# Side-chain changes at a nanobody interface with a YciI family protein

The target was a YciI family protein from *Demequina*.

Target sequence: MPAFLIAAHHRGDNPFNLAVDKDPVWADLVALDTDLREAGALIFSRGLHGPDATVSMRIASDLTLAEAPGPLQDEEHWLSGMWLLECADMDEALAWGRRAARAHRCDVEVRPFQGPIPGLTEAAHRASGR

Starting nanobody, numbered sequentially along the chain: QVQLQESGGGLVQAGGSLRLSCTTSGLTSSINAVSWFRQAPGEEREFVGAILLVFGGTDYADSVKGRFTISRDNAKNTFYLQMNSLKTEDTAVYYCAAIKGTKPRTPEEYDYWGQGTQVTVSS

Backbone model:
């Protein structure tokens, strides 16, 4: 079964950042998590710390590294979390992606993995007790 | 059966640090967060912070933000509250609790509670 990344990205004017009460966001994330697990689609999900906790490393053609505080992308958008899914196809992954964007109130990218990873779900379930 | 037990409370000087532990057993996939609350004599239970087991984020009361940190050690089935820069106002009985619902700041929504551990911050 193919695997997909749903990558959540924050920007300063996300509905998430503008919401005063976060309880509805968390309720929607819980509902999404429940539905993903019931469908057998969730490998794992996790939020990430923001740009202040990020260090980027840029590699030159001579393989030297330049390290700097902050993300590789501009500071207006940054990767803030992810879901790893195993589901039937891209259409199903996009449906989950729309749910995830609405639940988290943030922008998402949906991107397939290179090839199926059947053993990943089994290993992830052993490692990621909730 | 979900069980929670706090430990690590005690007497500490203002400005000091203390780490509380919440040892858990029987946590099921229906548990959405584990949180710390505190209660000073004559006061209502006050939210301190939560670790959200869905998506993994943390949430803190404004009064402790930047000073307190919640973490989890899955291998030991234990949640921690690291308390730094302690103030006399932090003196209270500290409780860990687990919730099946979706309102982690609301003590009335919590399904399971530990017995509490006393923290006393002296000047």
């Amino acid at each position: 079964m193919p695997a997909f990344l749903i990558a959540a990205h924050h920007r300063g004017d996300n509905p998430f950042n503008l919401a005063v009460d976060k309880d509805p966001v968390w309720a929607d994330l819980v509902a999404l998590d429940t539905d993903l697990r019931e469908a057998g689609a969730l490998i794992f999900s996790r939020g990430l710390h923001g740009p202040d906790a990020t260090v980027s490393m840029r590699i030159a053609s001579d393989l030297t590294l330049a390290e700097a505080p902050g993300p590789l992308q501009d500071e207006e958008h940054w990767l803030s979390g992810m879901w790893l899914l195993e589901c039937a196809d891209m259409d199903e992954a996009l449906a989950w992606g729309r749910r995830a964007a609405r639940a988290h109130r943030c922008d998402v990218e949906v991107r397939p993995f290179q090839g199926p990873i059947p053993g990943l779900t089994e290993a992830a379930h052993r490692a990621s007790g909730r | 059966q979900v069980q929670l037990q706090e430990s690590g409370g005690g007497l500490v000087q203002a400005g000091g640090s203390l780490r509380l532990s919440c040892t858990t057993s029987g946590l099921t996939s229906s548990i959405n967060a584990v949180s710390w609350f505190r209660q000073a004599p004559g006061e209502e239970r006050e939210f301190v912070g939560a670790i959200l087991l869905v998506f993994g984020g943390t949430d803190y009361a404004d009064s402790v933000k930047g000073r307190f940190t919640i973490s989890r050690d899955n291998a030991k089935n234990t949640f921690y509250l690291q308390m730094n820069s302690l103030k006399t106002e932090d003196t209270a009985v500290y409780y860990c609790a687990a919730i099946k619902g979706t309102k982690p700041r609301t003590p009335e929504e919590y399904d399971y509670w530990g017995q509490g551990t006393q923290v006393t911050v002296s000047s």

All structures were predicted, and the changes in binding were computed from those modelled interfaces rather than measured.

## Loops facing target Trp26 and Arg130

The first variant combined the binder mutations Gly57Met in CDR2 and Pro104Leu in CDR3, and ranked far higher than the starting design. Gly57 had made no stable contact, whereas Met57 lay against target Phe16, Trp26 and His104. Leu104, like the proline, touched target Trp26. A flexible, nonpolar methionine probably suited this cluster of rings, although neither mutation was tested alone. The variant became the reference, the best design so far, on which subsequent variants were built and judged.

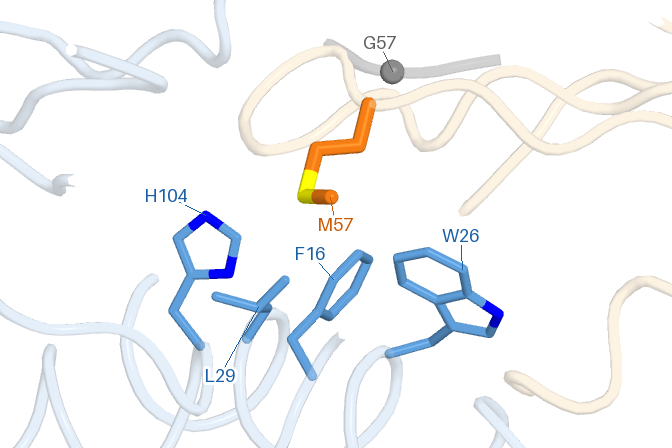
Gly57Met, with the old side chain in gray, the new one in orange, and target Phe16, Trp26, Leu29 and His104 in blue. In every panel, a dashed line is a polar contact in that particular model; the description keeps to bonds found in a majority of the models.

With Lys103Arg and Leu104Asp, predicted binding was far weaker. In the reference, Lys103 met target Asp23 and Leu104 met target Trp26, but the variant could not be placed reliably. An acidic group may have been unwelcome beside an aromatic ring and another acid.

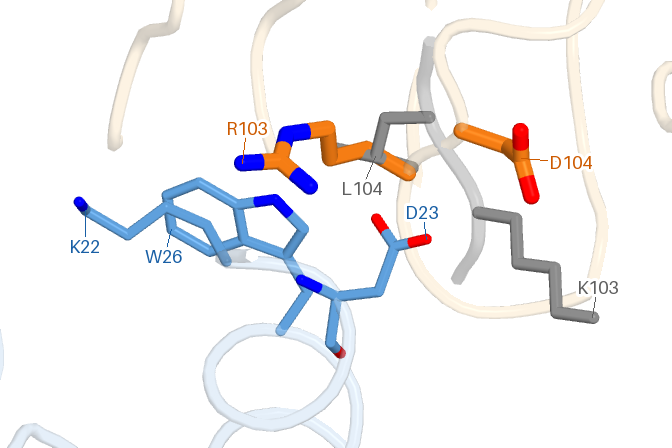
Lys103Arg and Leu104Asp, superimposed on the reference pose, with target Lys22, Asp23 and Trp26.

Ser29Arg in CDR1 left predicted binding essentially unchanged and was not retained. The serine had no consistent partner. The arginine reached target Arg130 but brought its positive charge near both that residue and target Arg37, so repulsion may have cancelled the added contact.

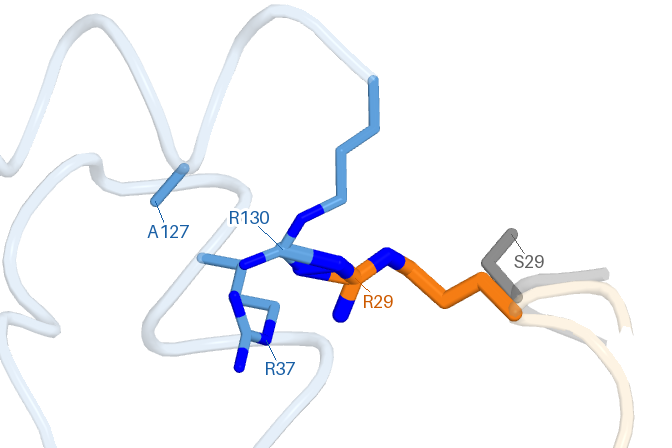
Ser29Arg with target Arg37, Ala127 and Arg130.

## The target's strand and helical surfaces

Gly56Trp in CDR2 was predicted to bind more tightly. Where glycine had only grazed target Arg46, tryptophan rested against it and formed a hydrogen bond to the backbone of target Ser128. Binder Val54 and Phe55 also gained contacts, with target Leu29 and Met82 respectively. A broad indole ring is a good partner for arginine, which plausibly contributed to the gain. Trp56 was carried into the reference.

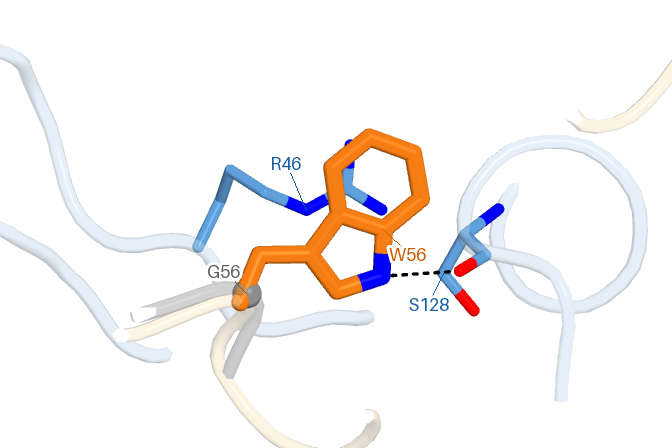
Gly56Trp with target Arg46 and Ser128.

The pair Asp59Phe and Thr102Tyr ranked far lower. Phe59 touched target Trp26, as the aspartate had, while position 102 shifted from target Trp26 and Ala27 to Ala27 and Val30. The tyrosine may have been too large to sit as threonine did against the helix, but either mutation could have caused the loss.

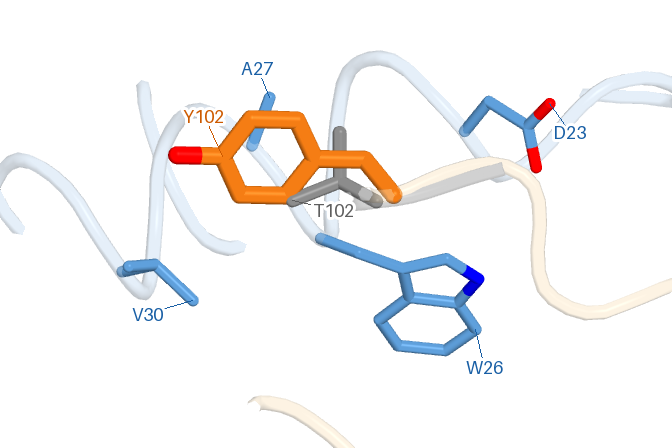
Thr102Tyr with target Asp23, Trp26, Ala27 and Val30.

Asn32Val together with Lys103Tyr had a strongly negative predicted effect. Asn32 had lain against target Val30, and Lys103 against target Asp23. Removing a positive charge near that acid may have been costly, although the variant's structure was too uncertain to show new contacts.

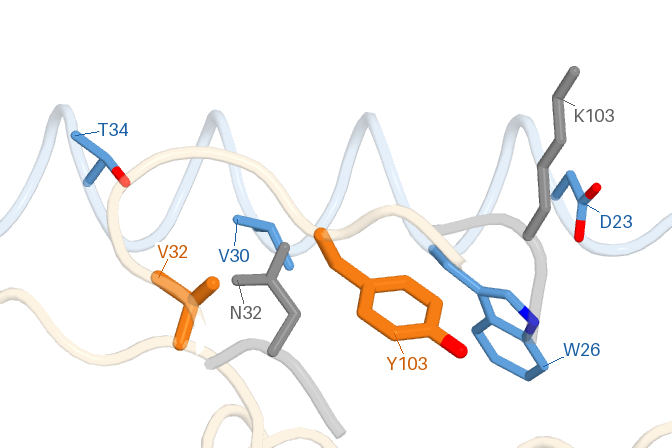
Asn32Val and Lys103Tyr with target Asp23, Trp26, Val30 and Thr34.

Phe55Tyr ranked about level with the reference and was not kept. Both rings contacted target Ser45, Arg46, Gly47, Gly81, Met82, Trp83 and His104, and both residues made a backbone-to-backbone hydrogen bond with target Gly47. Tyrosine added a hydrogen bond to target His104, while binder Val54 lost its contact with target Leu29. The site appeared to tolerate the hydroxyl without net benefit.

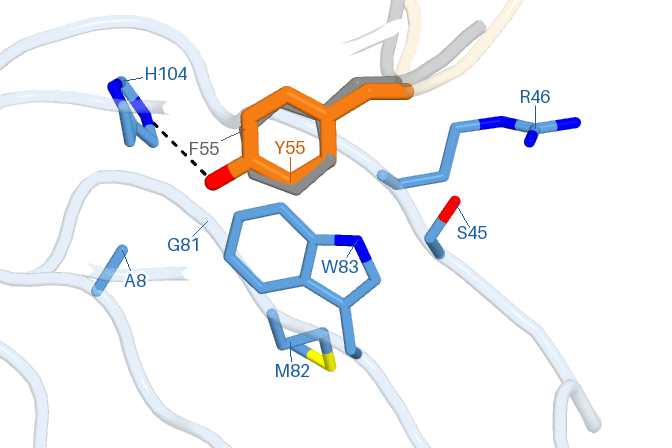
Phe55Tyr with target Ser45, Arg46, Met82, Trp83 and His104.

A variant carrying Lys103Arg and Leu104Phe was predicted to bind more weakly. Arg103 kept the positive charge but scarcely reached target Asp23. Phe104 still met target Trp26, yet binder Leu52 and Thr102 lost their contacts with that ring, and binder Val54 lost target Leu29. The bulkier pair may have disturbed the surrounding fit.

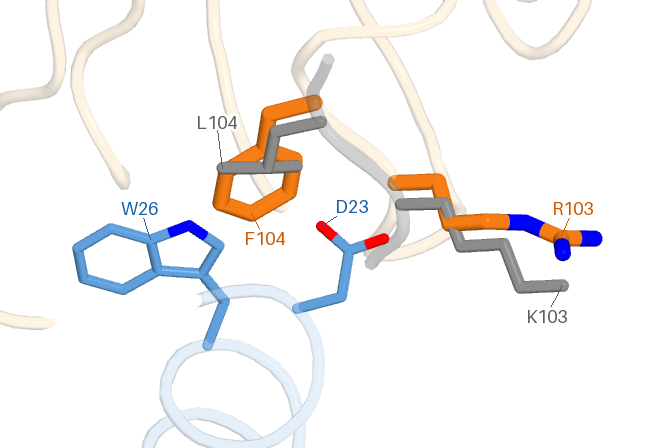
Leu104Phe and Lys103Arg with target Asp23 and Trp26.

## CDR2 and the neighbouring CDR1

Leu53Ser combined with Phe55Leu ranked higher, and both mutations entered the reference. Leu53 had only brushed target Arg130, and Ser53 had no regular partner. Leu55 touched less of the target than phenylalanine had, but retained target Ser45, Arg46 and Trp83 and the backbone bond to Gly47. Elsewhere, binder Thr102 gained target Val30, while binder Leu52 loosened from target Trp26 and Leu29. These contacts did not readily explain the improvement, and neither mutation could be credited separately.

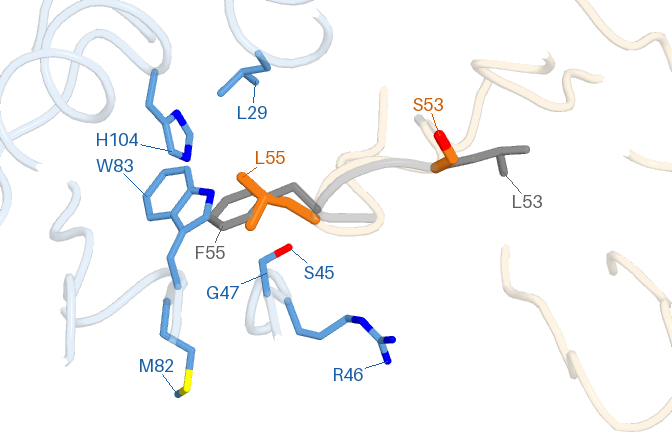
Phe55Leu and Leu53Ser with target Ser45, Arg46, Gly47 and Trp83.

Predicted binding was much weaker with Leu55Phe and Trp56Gly, which restored both starting residues. Phenylalanine recovered its wider contacts, including target Gly81, Met82 and His104, but glycine left target Arg46 almost untouched. Given the earlier gain from Gly56Trp alone, losing the indole probably accounted for part of the decline.

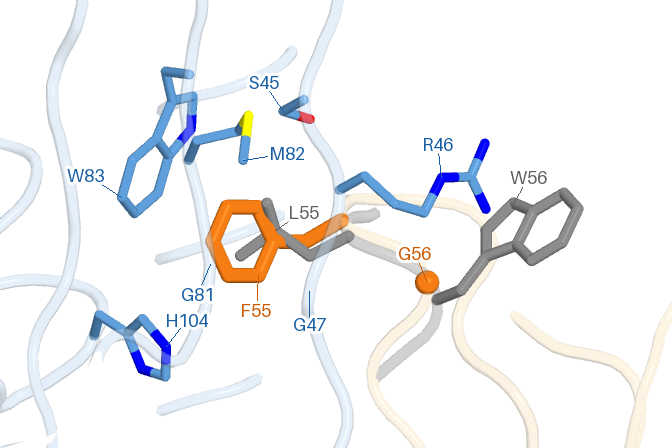
Leu55Phe and Trp56Gly with target Ser45, Arg46, Gly47, Trp83 and His104.

Leu55Thr with Trp56Gln ranked far below the reference. Thr55 preserved the backbone bond to target Gly47 but gave up the packing against target Ser45, Arg46 and Trp83. Gln56 remained against target Arg46. The smaller, polar pair presumably buried less nonpolar surface, and the backbone bond did not appear to be enough.

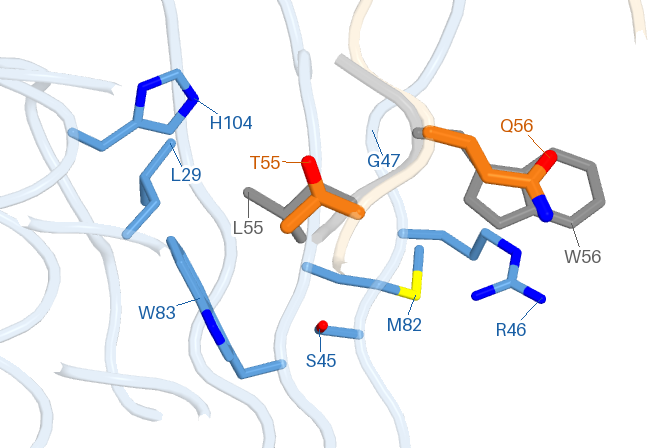
Leu55Thr and Trp56Gln with target Ser45, Arg46, Gly47 and Trp83.

For Val54Trp and Leu55Gln, the predicted effect was large and negative. Trp54 kept the valine's contacts with target Val30 and Asp33 and added a backbone hydrogen bond to target Arg46, but lost target Leu29. Gln55 retained target Trp83 and the Gly47 bond while losing Ser45 and Arg46. An oversized residue at 54, a polar one at 55, or both may have spoiled the fit.

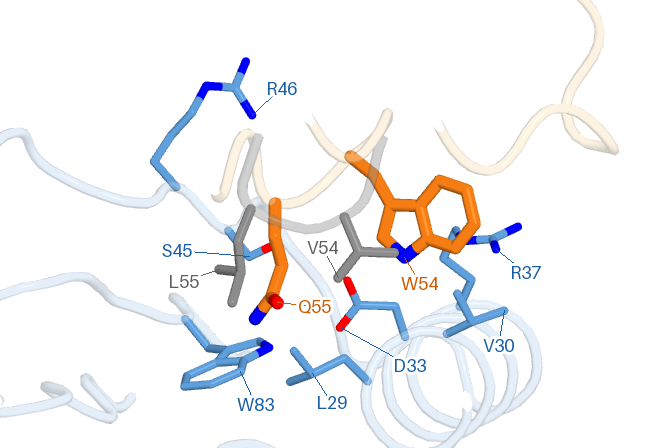
Leu55Gln and Val54Trp with target Leu29, Val30, Asp33, Arg46 and Trp83.

The combination of Asn32Phe and Trp56Glu was predicted to bind far more weakly. The original residues had contacted target Val30 and Arg46 respectively, and no dependable arrangement emerged for their replacements. Glutamate could in principle pair with arginine, but nothing here suggested that charge could substitute for the indole.

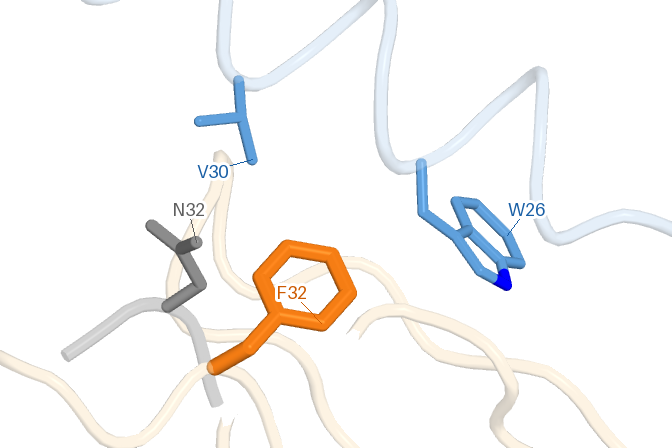
Asn32Phe with target Trp26 and Val30.

Val54Ile ranked lower. Isoleucine touched the same target residues as valine, Leu29, Val30 and Asp33, and binder Leu52 regained target Trp26, so the contacts gave no clear reason. There may have been little room against the helix for even one more carbon.

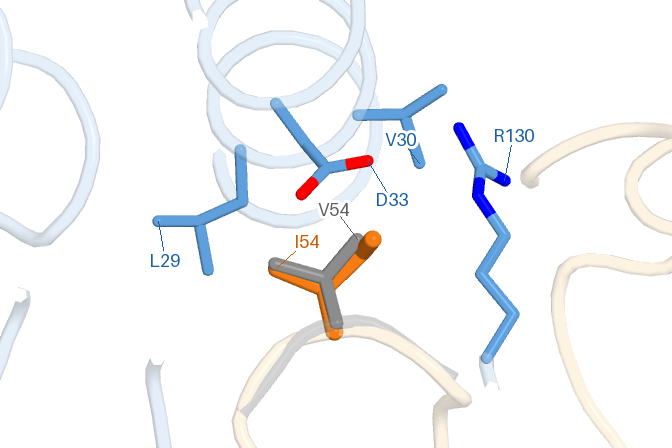
Val54Ile with target Leu29, Val30, Asp33 and Arg130.

Introducing Leu52Lys and Leu55Tyr made predicted binding far weaker. Leu52 had skimmed target Trp26, Leu29 and Val30, and Leu55 had rested on the target's strands, but the variant's binding mode was uncertain. Because tyrosine at 55 had been tolerated in an earlier reference, a lysine charge beside that nonpolar patch was the likelier cause.

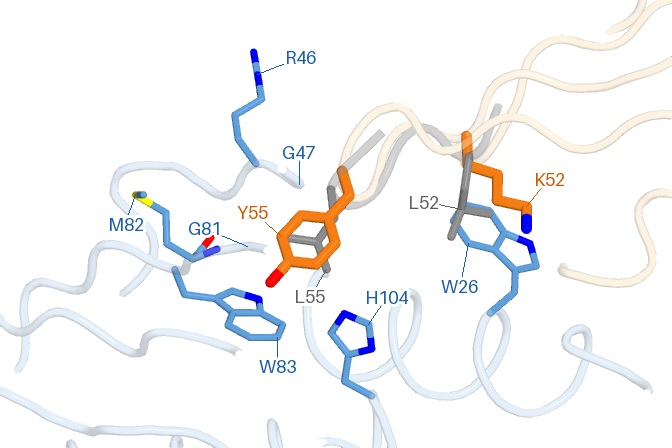
Leu55Tyr and Leu52Lys with target Trp26, Arg46, Gly47, Trp83 and His104.

## CDR3 along the target helix

Thr102Arg had a strongly negative predicted effect. Threonine had contacted target Trp26, Ala27 and Val30, whereas arginine lay farther along the helix, on Val30 and Ala31. Binder Lys103 lost target Asp23 and binder Val54 lost target Val30, and new contacts from binder Leu52 and Leu55 did not compensate. Like the earlier tyrosine, this larger residue left target Trp26, suggesting that the position suited a compact side chain.

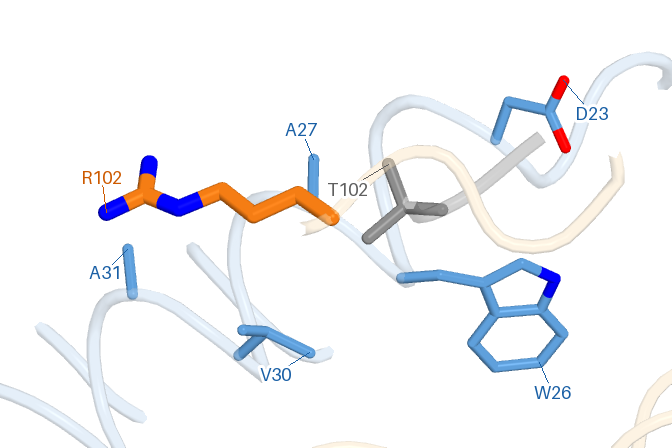
Thr102Arg with target Asp23, Trp26, Ala27, Val30 and Ala31.

The Leu104Ser variant ranked far lower. Leucine had rested against target Trp26, and with serine the complex could not be modelled with confidence. This single mutation showed that position 104 mattered to the prediction, probably through nonpolar contact with the ring.

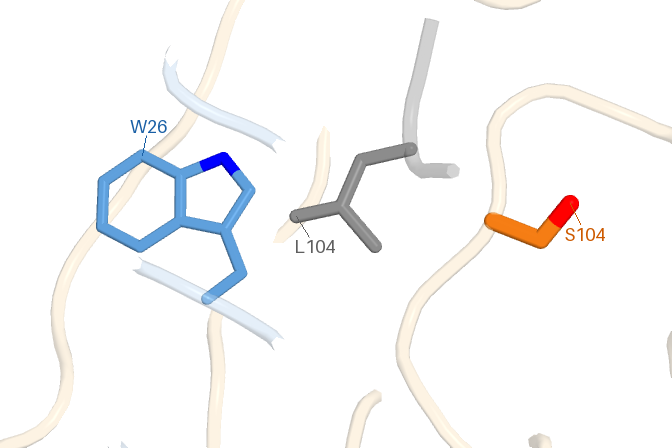
Leu104Ser with target Trp26.

## The interface as a whole

The best design carried Leu53Ser, Phe55Leu, Gly56Trp, Gly57Met and Pro104Leu. It ranked far higher than the starting nanobody, and its interface was predicted with confidence.

Final sequence: QVQLQESGGGLVQAGGSLRLSCTTSGLTSSINAVSWFRQAPGEEREFVGAILSVLWMTDYADSVKGRFTISRDNAKNTFYLQMNSLKTEDTAVYYCAAIKGTKLRTPEEYDYWGQGTQVTVSS

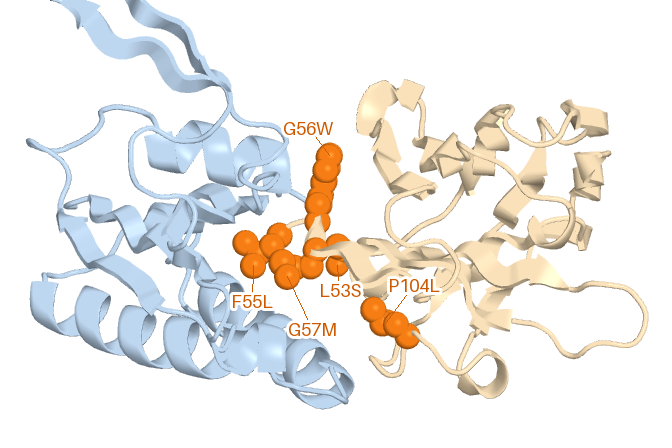
The final complex, with the target in pale blue, the binder in pale orange and side chains that differ from the start as orange spheres.

The predictions favored a largely nonpolar interface carried by CDR2 and CDR3. On the target's strands, they favored tryptophan at binder position 56 against target Arg46, and a hydrophobic residue at 55 that reached target Trp83 while keeping the backbone bond to Gly47. Leucine, introduced together with Ser53, ranked best there. On the helical surface, they favored compact residues in binder Val54 and Thr102, and nonpolar side chains in Met57 and Leu104 around target Trp26, although Met57 was never assessed alone. Binder Asn32, Asp59 and Lys103 completed the interface against target Val30, Trp26 and Asp23 respectively, but were changed only in double mutants.

Single mutations argued against enlarging positions 54 and 102 or placing a small polar residue at 104. Less directly, double mutants argued against threonine or glutamine at 55, glutamine or glutamate at 56, and charge at 52 or 104. Additional contacts or hydrogen bonds did not by themselves ensure stronger predicted binding.